Shaping a nanobody against an ArsR family regulator

An asparagine, set between a valine and a proline where a strand gives way to a loop, marks the middle of a largely nonpolar patch on a bacterial ArsR family transcriptional regulator. That protein was the target, and the binder was a nanobody. Every structure and binding outcome here was predicted by modeling, and none was measured.

Target: MTTPLPPAPRWTFLTNHTHVLLCLARRPDETLRRVAEQVGITERAVQRIVRDLEAGGVLVRTRQGRRNRYVVNPAVPLRHPLEAHHTVGELLALLEVPASSTLNG

Starting nanobody: QVQLQESGGGLVQPGGSLRLSCAASGSISDIEEQGWYRQPPGKQREWVATILVDGDTAYADSVKGRFAISRDNAKNTVYLQMNDLKPEDTAVYYCNATKDKKVSWGQGTQVTVSS

Computed backbone of the complex, before any changes:
Amino acid sequence: MTTPLPPAPRWTFLTNHTHVLLCLARRPDETLRRVAEQVGITERAVQRIVRDLEAGGVLVRTRQGRRNRYVVNPAVPLRHPLEAHHTVGELLALLEVPASSTLNG
Amino acid sequence: QVQLQESGGGLVQPGGSLRLSCAASGSISDIEEQGWYRQPPGKQREWVATILVDGDTAYADSVKGRFAISRDNAKNTVYLQMNDLKPEDTAVYYCNATKDKKVSWGQGTQVTVSS
């Protein structure tokens, strides 16, 4: 009998689309299996999310060599009308870069 | 420091074609990607197409098979060939360029598809 994966928190501020995006922004050639482990969801769910991100222009797959690499398109607006004045690049800057040096103190 | 100048917009009947141009100048070395976006009347700006520095392209589903993005490196110009235009393609079209994670935009060109 296999043990199910631990449940995610009941809620998070950001969706798994953002979590997958962060993984690929940090390591553009990461395997989707490893992304799934980091996010805590199935590889099939990651594949669906990547398809959504590609369809929205957020990720562009490049065909250099035998490996998939993903380029993040920072100009794409966020999708919900409440967020659409901001871009993918602004979201990533918030999440990838530590806040000012006060966080290290 | 990348300056972008769009041209080629106008009024066209459904089923018609237009070619938009986006000339880049200024500090254009090391541009990472360029693309086209559009803002339909009363709606939010939406992605249309992207071309990467290596020539790879991507398109929104609503325009696949009808629009083609291309780049002429000698002229530092990106094009959007728009075929089989539909009323829902009516929008202000903006080009962009990304360099050093910073995005530069053109001023936009109006495309109106109406009978």

Residues are numbered sequentially along each chain, without an antibody numbering scheme. At the start, the nanobody's CDR2 lay against target strand residues V60, T62 and V71, while CDR3 and part of the framework covered the loop from the asparagine, N73, to V76. Each new design was made from, and compared with, the best so far, called the working design.

Design 1. V103T changed a CDR3 valine that packed against target P74 and A75. It was predicted to be strongly deleterious, and no reliable binding pose emerged. Threonine has nearly the shape of valine but trades a methyl for a hydroxyl, which probably found no partner on these nonpolar side chains.

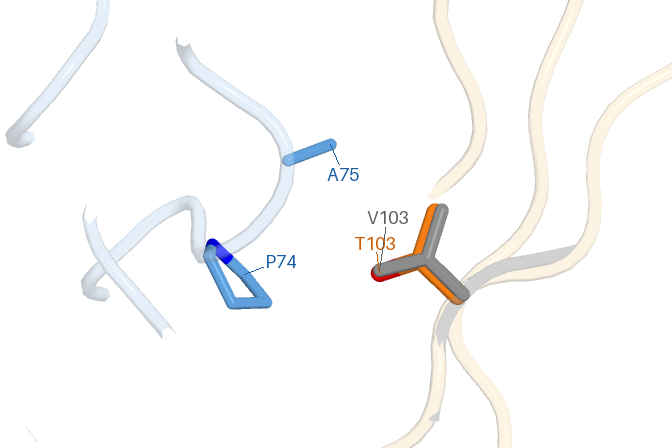
V103T laid onto the earlier pose beside P74 and A75, with the old side chain gray, the new one orange and target residues blue. In every panel, a dashed line is a polar contact in that particular model; some don't hold up in repeat predictions, and the text doesn't count them.

Design 2. L52Q+A58L altered CDR2, where L52 rested on target V60 and V71, and A58 on V60. The pair was predicted to be highly deleterious, leaving the complex without a trustworthy model. Glutamine may have been too polar for the valines, or leucine too large for the alanine's space.

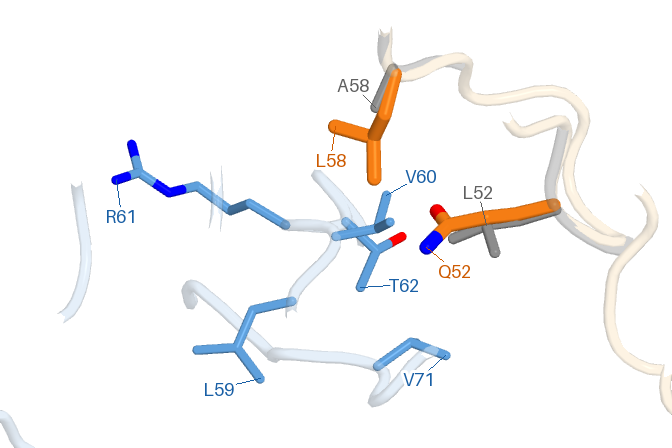
L52Q+A58L laid onto the earlier pose, near target V60, T62 and V71.

Design 3. T50N+V103I replaced the CDR2 threonine that packed on target V60 and hydrogen-bonded to N73, along with the valine over P74 and A75. The prediction was severely deleterious, with no dependable pose. Asparagine lacks threonine's methyl and isoleucine adds bulk, but their effects could not be separated.

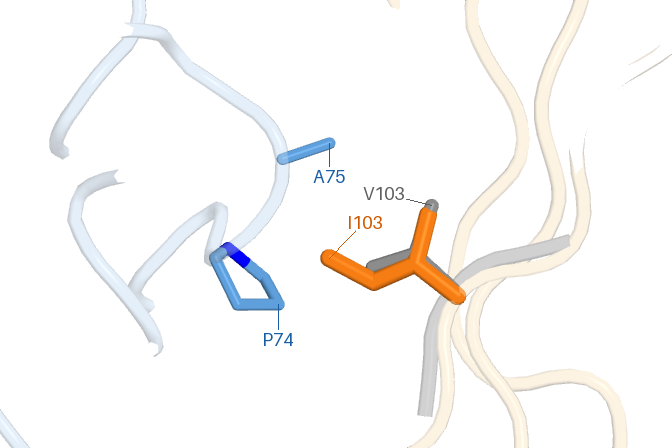
V103I laid onto the earlier pose, with target P74 and A75.

Design 4. T50N+D56S combined the same threonine substitution with a change to CDR2's D56, which hydrogen-bonded to target T62 and the backbone of R63. This was predicted to be strongly deleterious, and the nanobody's placement became uncertain. Suspicion fell on the recurring T50N, although it was never tested alone.

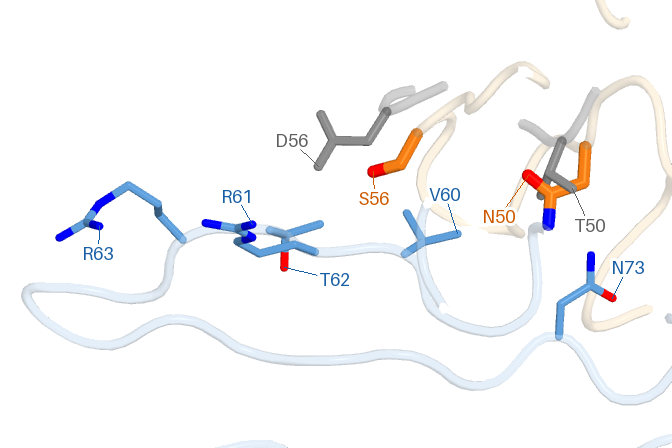
D56S+T50N with target V60, T62, R63 and N73.

Design 5. D30G+T98V changed a CDR1 aspartate with no stable target contact and a CDR3 threonine that lay against target P74. Together they were predicted to be beneficial, and this became the working design. V98 still packed on P74, and G30 remained out of contact. A methyl plausibly suited the proline ring better than a hydroxyl, though glycine's flexibility or the lost charge could also have contributed.

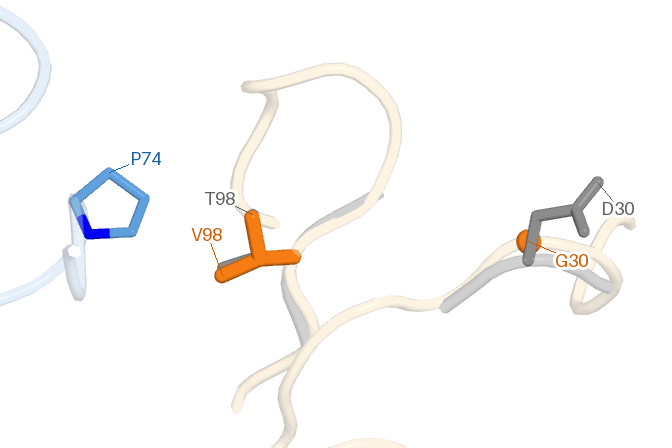
T98V+D30G, with target P74.

Design 6. V98I lengthened the new valine on target P74 by one carbon. The change was predicted to be deleterious, so valine stayed. Isoleucine reached the same proline, and the contacts offered no explanation; perhaps the larger side chain fit less comfortably.

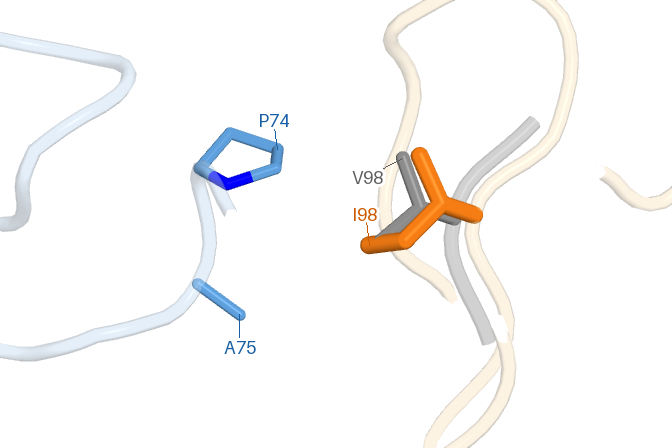
V98I beside target P74 and A75.

Design 7. T50P changed only the threonine that bridged target V60 and N73. A large deleterious effect was predicted, and no convincing pose was found. Proline has no hydroxyl to offer N73 and no backbone NH, so it may have disturbed both the interface and the nanobody's own strand.

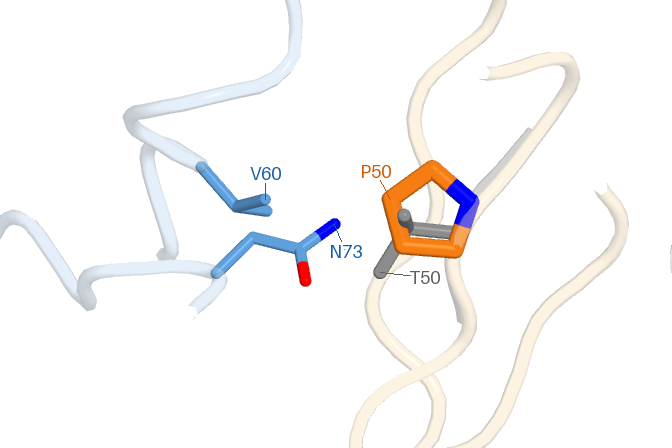
T50P with target V60 and N73.

Design 8. N96L replaced an asparagine at the base of CDR3 that only grazed target A75. It was predicted to be highly deleterious, with no well-defined complex. So faint a contact hardly explained this, and the asparagine may instead have helped to shape CDR3.

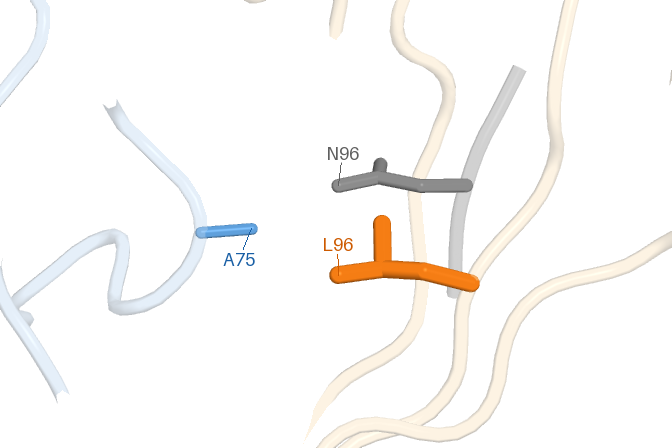
N96L near target A75.

Design 9. D56I changed the CDR2 aspartate that, in the working design, hydrogen-bonded to and packed against target T62. Modeling predicted a beneficial effect, and I56 was carried forward alongside G30 and V98. The isoleucine merely brushed V60, R61 and T62, so new packing was an unlikely cause. Removing a charge beside the binder's D54 may have helped, as may a beta-branched side chain, which favors extended backbones.

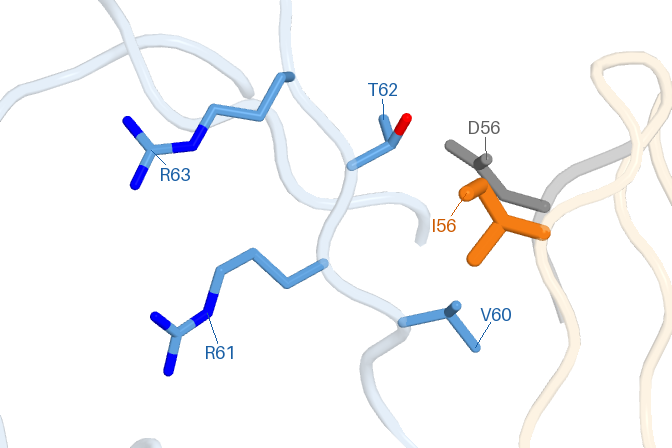
D56I beside target V60, R61, T62 and R63.

Design 10. E33R reversed the charge of a CDR1 glutamate that packed against target N73. The reversal was predicted to be severely deleterious, and the nanobody lost any reliable pose. Arginine's bulky, charged tip was probably hard to accommodate on a stretch with no acidic partner.

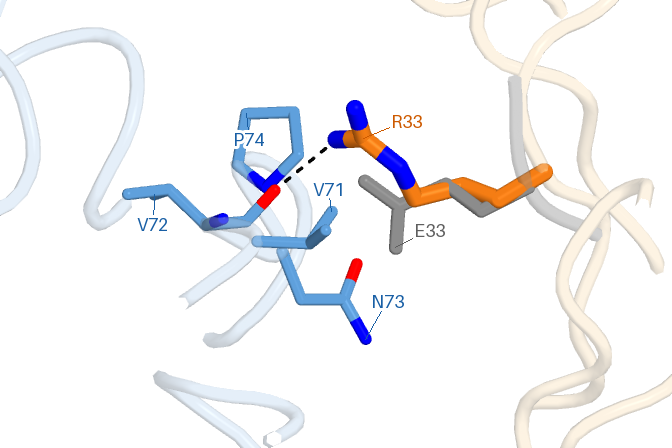
E33R with target V71, V72, N73 and P74.

Design 11. T50Y+L52I changed the threonine on target V60 and N73 together with the leucine on V60 and V71. The predicted effect was strongly deleterious, and no credible arrangement emerged. Tyrosine's ring may have crowded the threonine's space, while isoleucine branches closer to the backbone than leucine and may have fit differently.

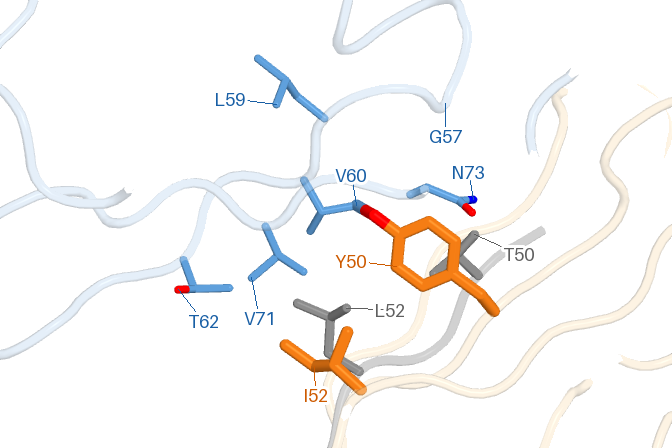
T50Y+L52I with target V60, T62, V71 and N73.

Design 12. D54M replaced a CDR2 aspartate that hydrogen-bonded to target T62. It was predicted to be highly deleterious. M54 and the binder's I56 both packed on T62, but the hydrogen bond was gone and T50 no longer touched V60. Nonpolar contact apparently could not replace a short polar link that helped position CDR2.

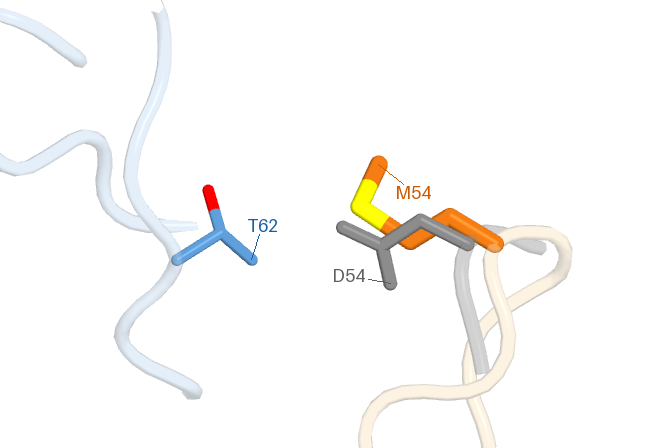
D54M beside target T62.

Design 13. E33D shortened the glutamate resting on target N73 while keeping its charge. Here the prediction was sharply deleterious. D33 only skimmed V71 and V72. Although the binder's I56 gained packing on T62, T50 lost V60 and D54 lost its bond to T62. The shorter side chain probably brought its charge too near the backbone to lie along N73, and the interface shifted.

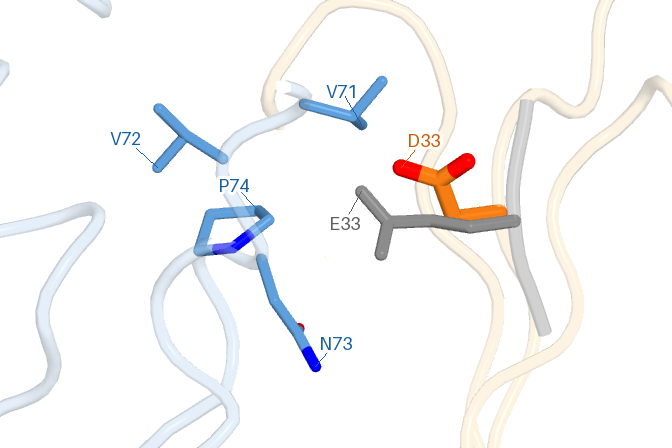
E33D with target V71, V72, N73 and P74.

Design 14. L52R+D54E changed the leucine over target V60 and V71 and the aspartate bonded to T62. The combination was predicted to be strongly deleterious. R52 packed on V60, T62 and V71, while E54 scarcely reached T62. Elsewhere the binder's E33 gained a hydrogen bond to N73 and I56 packed on T62, but T50 and A58 both left V60. The longer side chains seemed to displace CDR2 despite the added contacts.

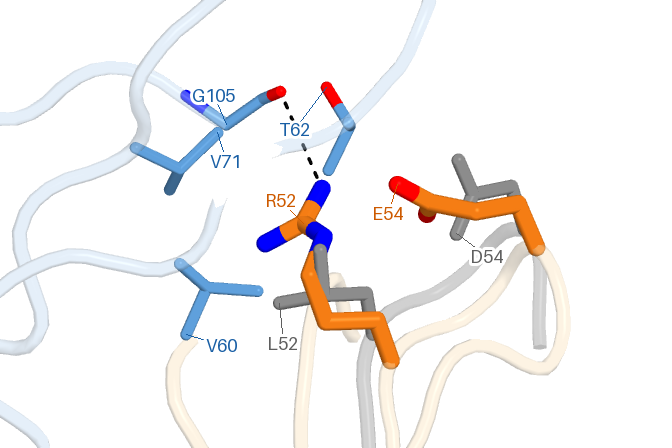
L52R+D54E with target V60, T62 and V71.

Design 15. E33M+I56T replaced the glutamate against target N73 and the isoleucine that lightly touched V60, R61 and T62. This pair was predicted to be beneficial and joined G30 and V98 in the working design. M33 packed on both V71 and N73, and T56 hydrogen-bonded to T62. Methionine offered glutamate's reach without its charge, and threonine added a hydroxyl while staying neutral and beta-branched. Either or both could have supplied the gain.

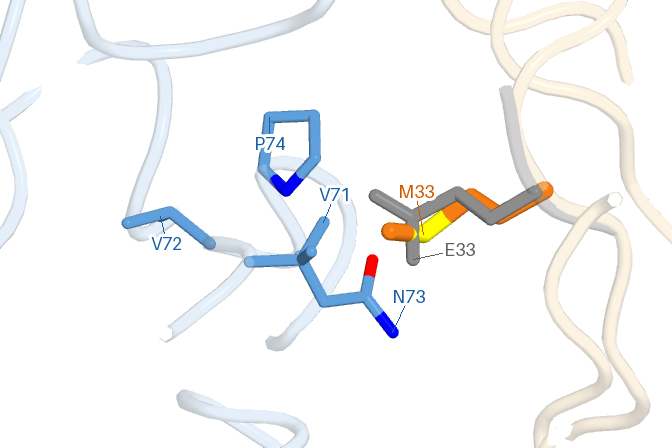
E33M with target V71, V72, N73 and P74.

Design 16. E32T+L52F changed a CDR1 glutamate with no lasting target contact and the leucine on target V60 and V71. A strongly deleterious result was predicted. T32 stayed clear of the target, while F52 packed on T62 and V71 and missed V60. Framework Y37 picked up target P77, but T50 lost V60, suggesting that the ring had nudged the nanobody out of position.

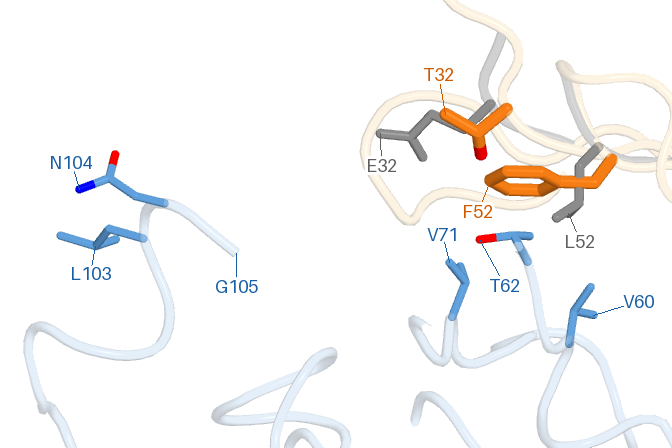
L52F+E32T with target V60, T62, V71 and L103.

Design 17. E32Y put an aromatic ring in place of that same unengaged glutamate. It was predicted to be about neutral, and the working design kept E32. Y32 packed on target V71, while the binder's T50 lost its hydrogen bond to N73. The gain and loss may have roughly cancelled.

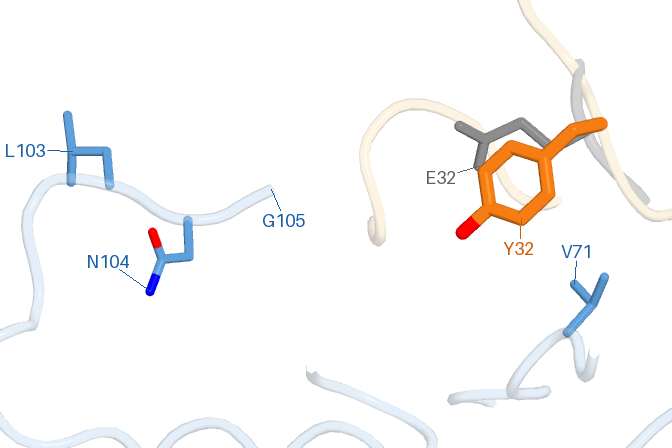
E32Y with target V71, L103, N104 and G105.

Design 18. L52F+T56Q changed the leucine spanning target V60 and V71 and the threonine bonded to T62. The two were predicted to be severely deleterious. F52 touched V60 but not V71, and Q56 only grazed R61 and T62. As in design 16, the binder's Y37 gained P77 and T50 lost V60. That repetition pointed toward phenylalanine, although glutamine's missing hydrogen bond could also have mattered.

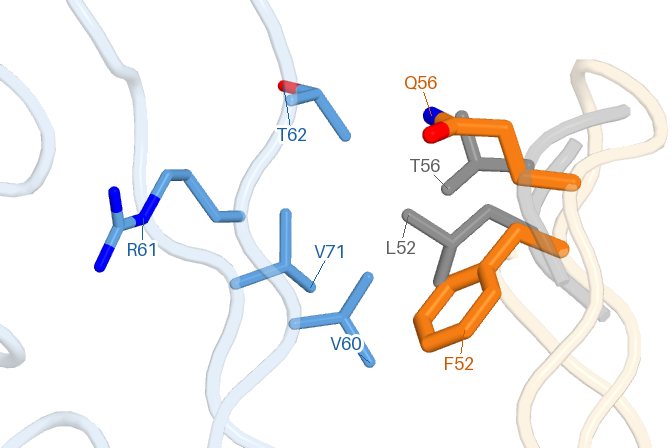
L52F+T56Q with target V60, R61, T62 and V71.

The best overall was design 15, which differed from the start by D30G+E33M+D56T+T98V. It was predicted to bind far better than the starting nanobody, with a confidently modeled interface.

Final nanobody: QVQLQESGGGLVQPGGSLRLSCAASGSISGIEMQGWYRQPPGKQREWVATILVDGTTAYADSVKGRFAISRDNAKNTVYLQMNDLKPEDTAVYYCNAVKDKKVSWGQGTQVTVSS

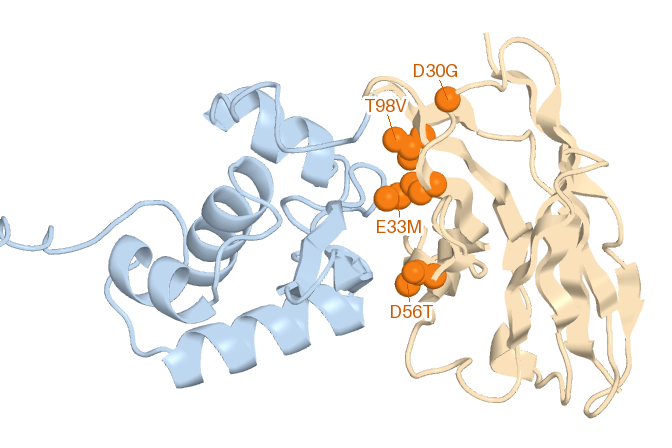
The final complex, with the target pale blue, the binder pale orange and the changed side chains as orange spheres.

On the target's strands, the predictions favored a close fit around V60 and V71 from the binder's T50, L52 and A58. Every design that altered one of these fared much worse, though only T50P was tested alone. T50's packing on V60 was also missing from every strongly deleterious design that retained a pose. Target T62 was best served by short polar side chains, aspartate at binder position 54 and threonine at 56, with 56 also accepting isoleucine.

In the loop, target N73 took hydrogen bonds from the binder's Y37 and T50, and a long, uncharged methionine at 33 covered it together with V71. Target P74 and A75 suited compact nonpolar partners, the valines at binder positions 98 and 103. Framework W105, W47 and Q44, never varied, completed the interface at target A75, G56 and G57, and A84, respectively.

The predictions argued against extra bulk around V60 or P74, a hydroxyl at binder position 103, arginine or aspartate at 33, and leucine in place of the barely contacting N96. Above all, they favored keeping the existing fit over adding contacts that pulled CDR2 away from V60.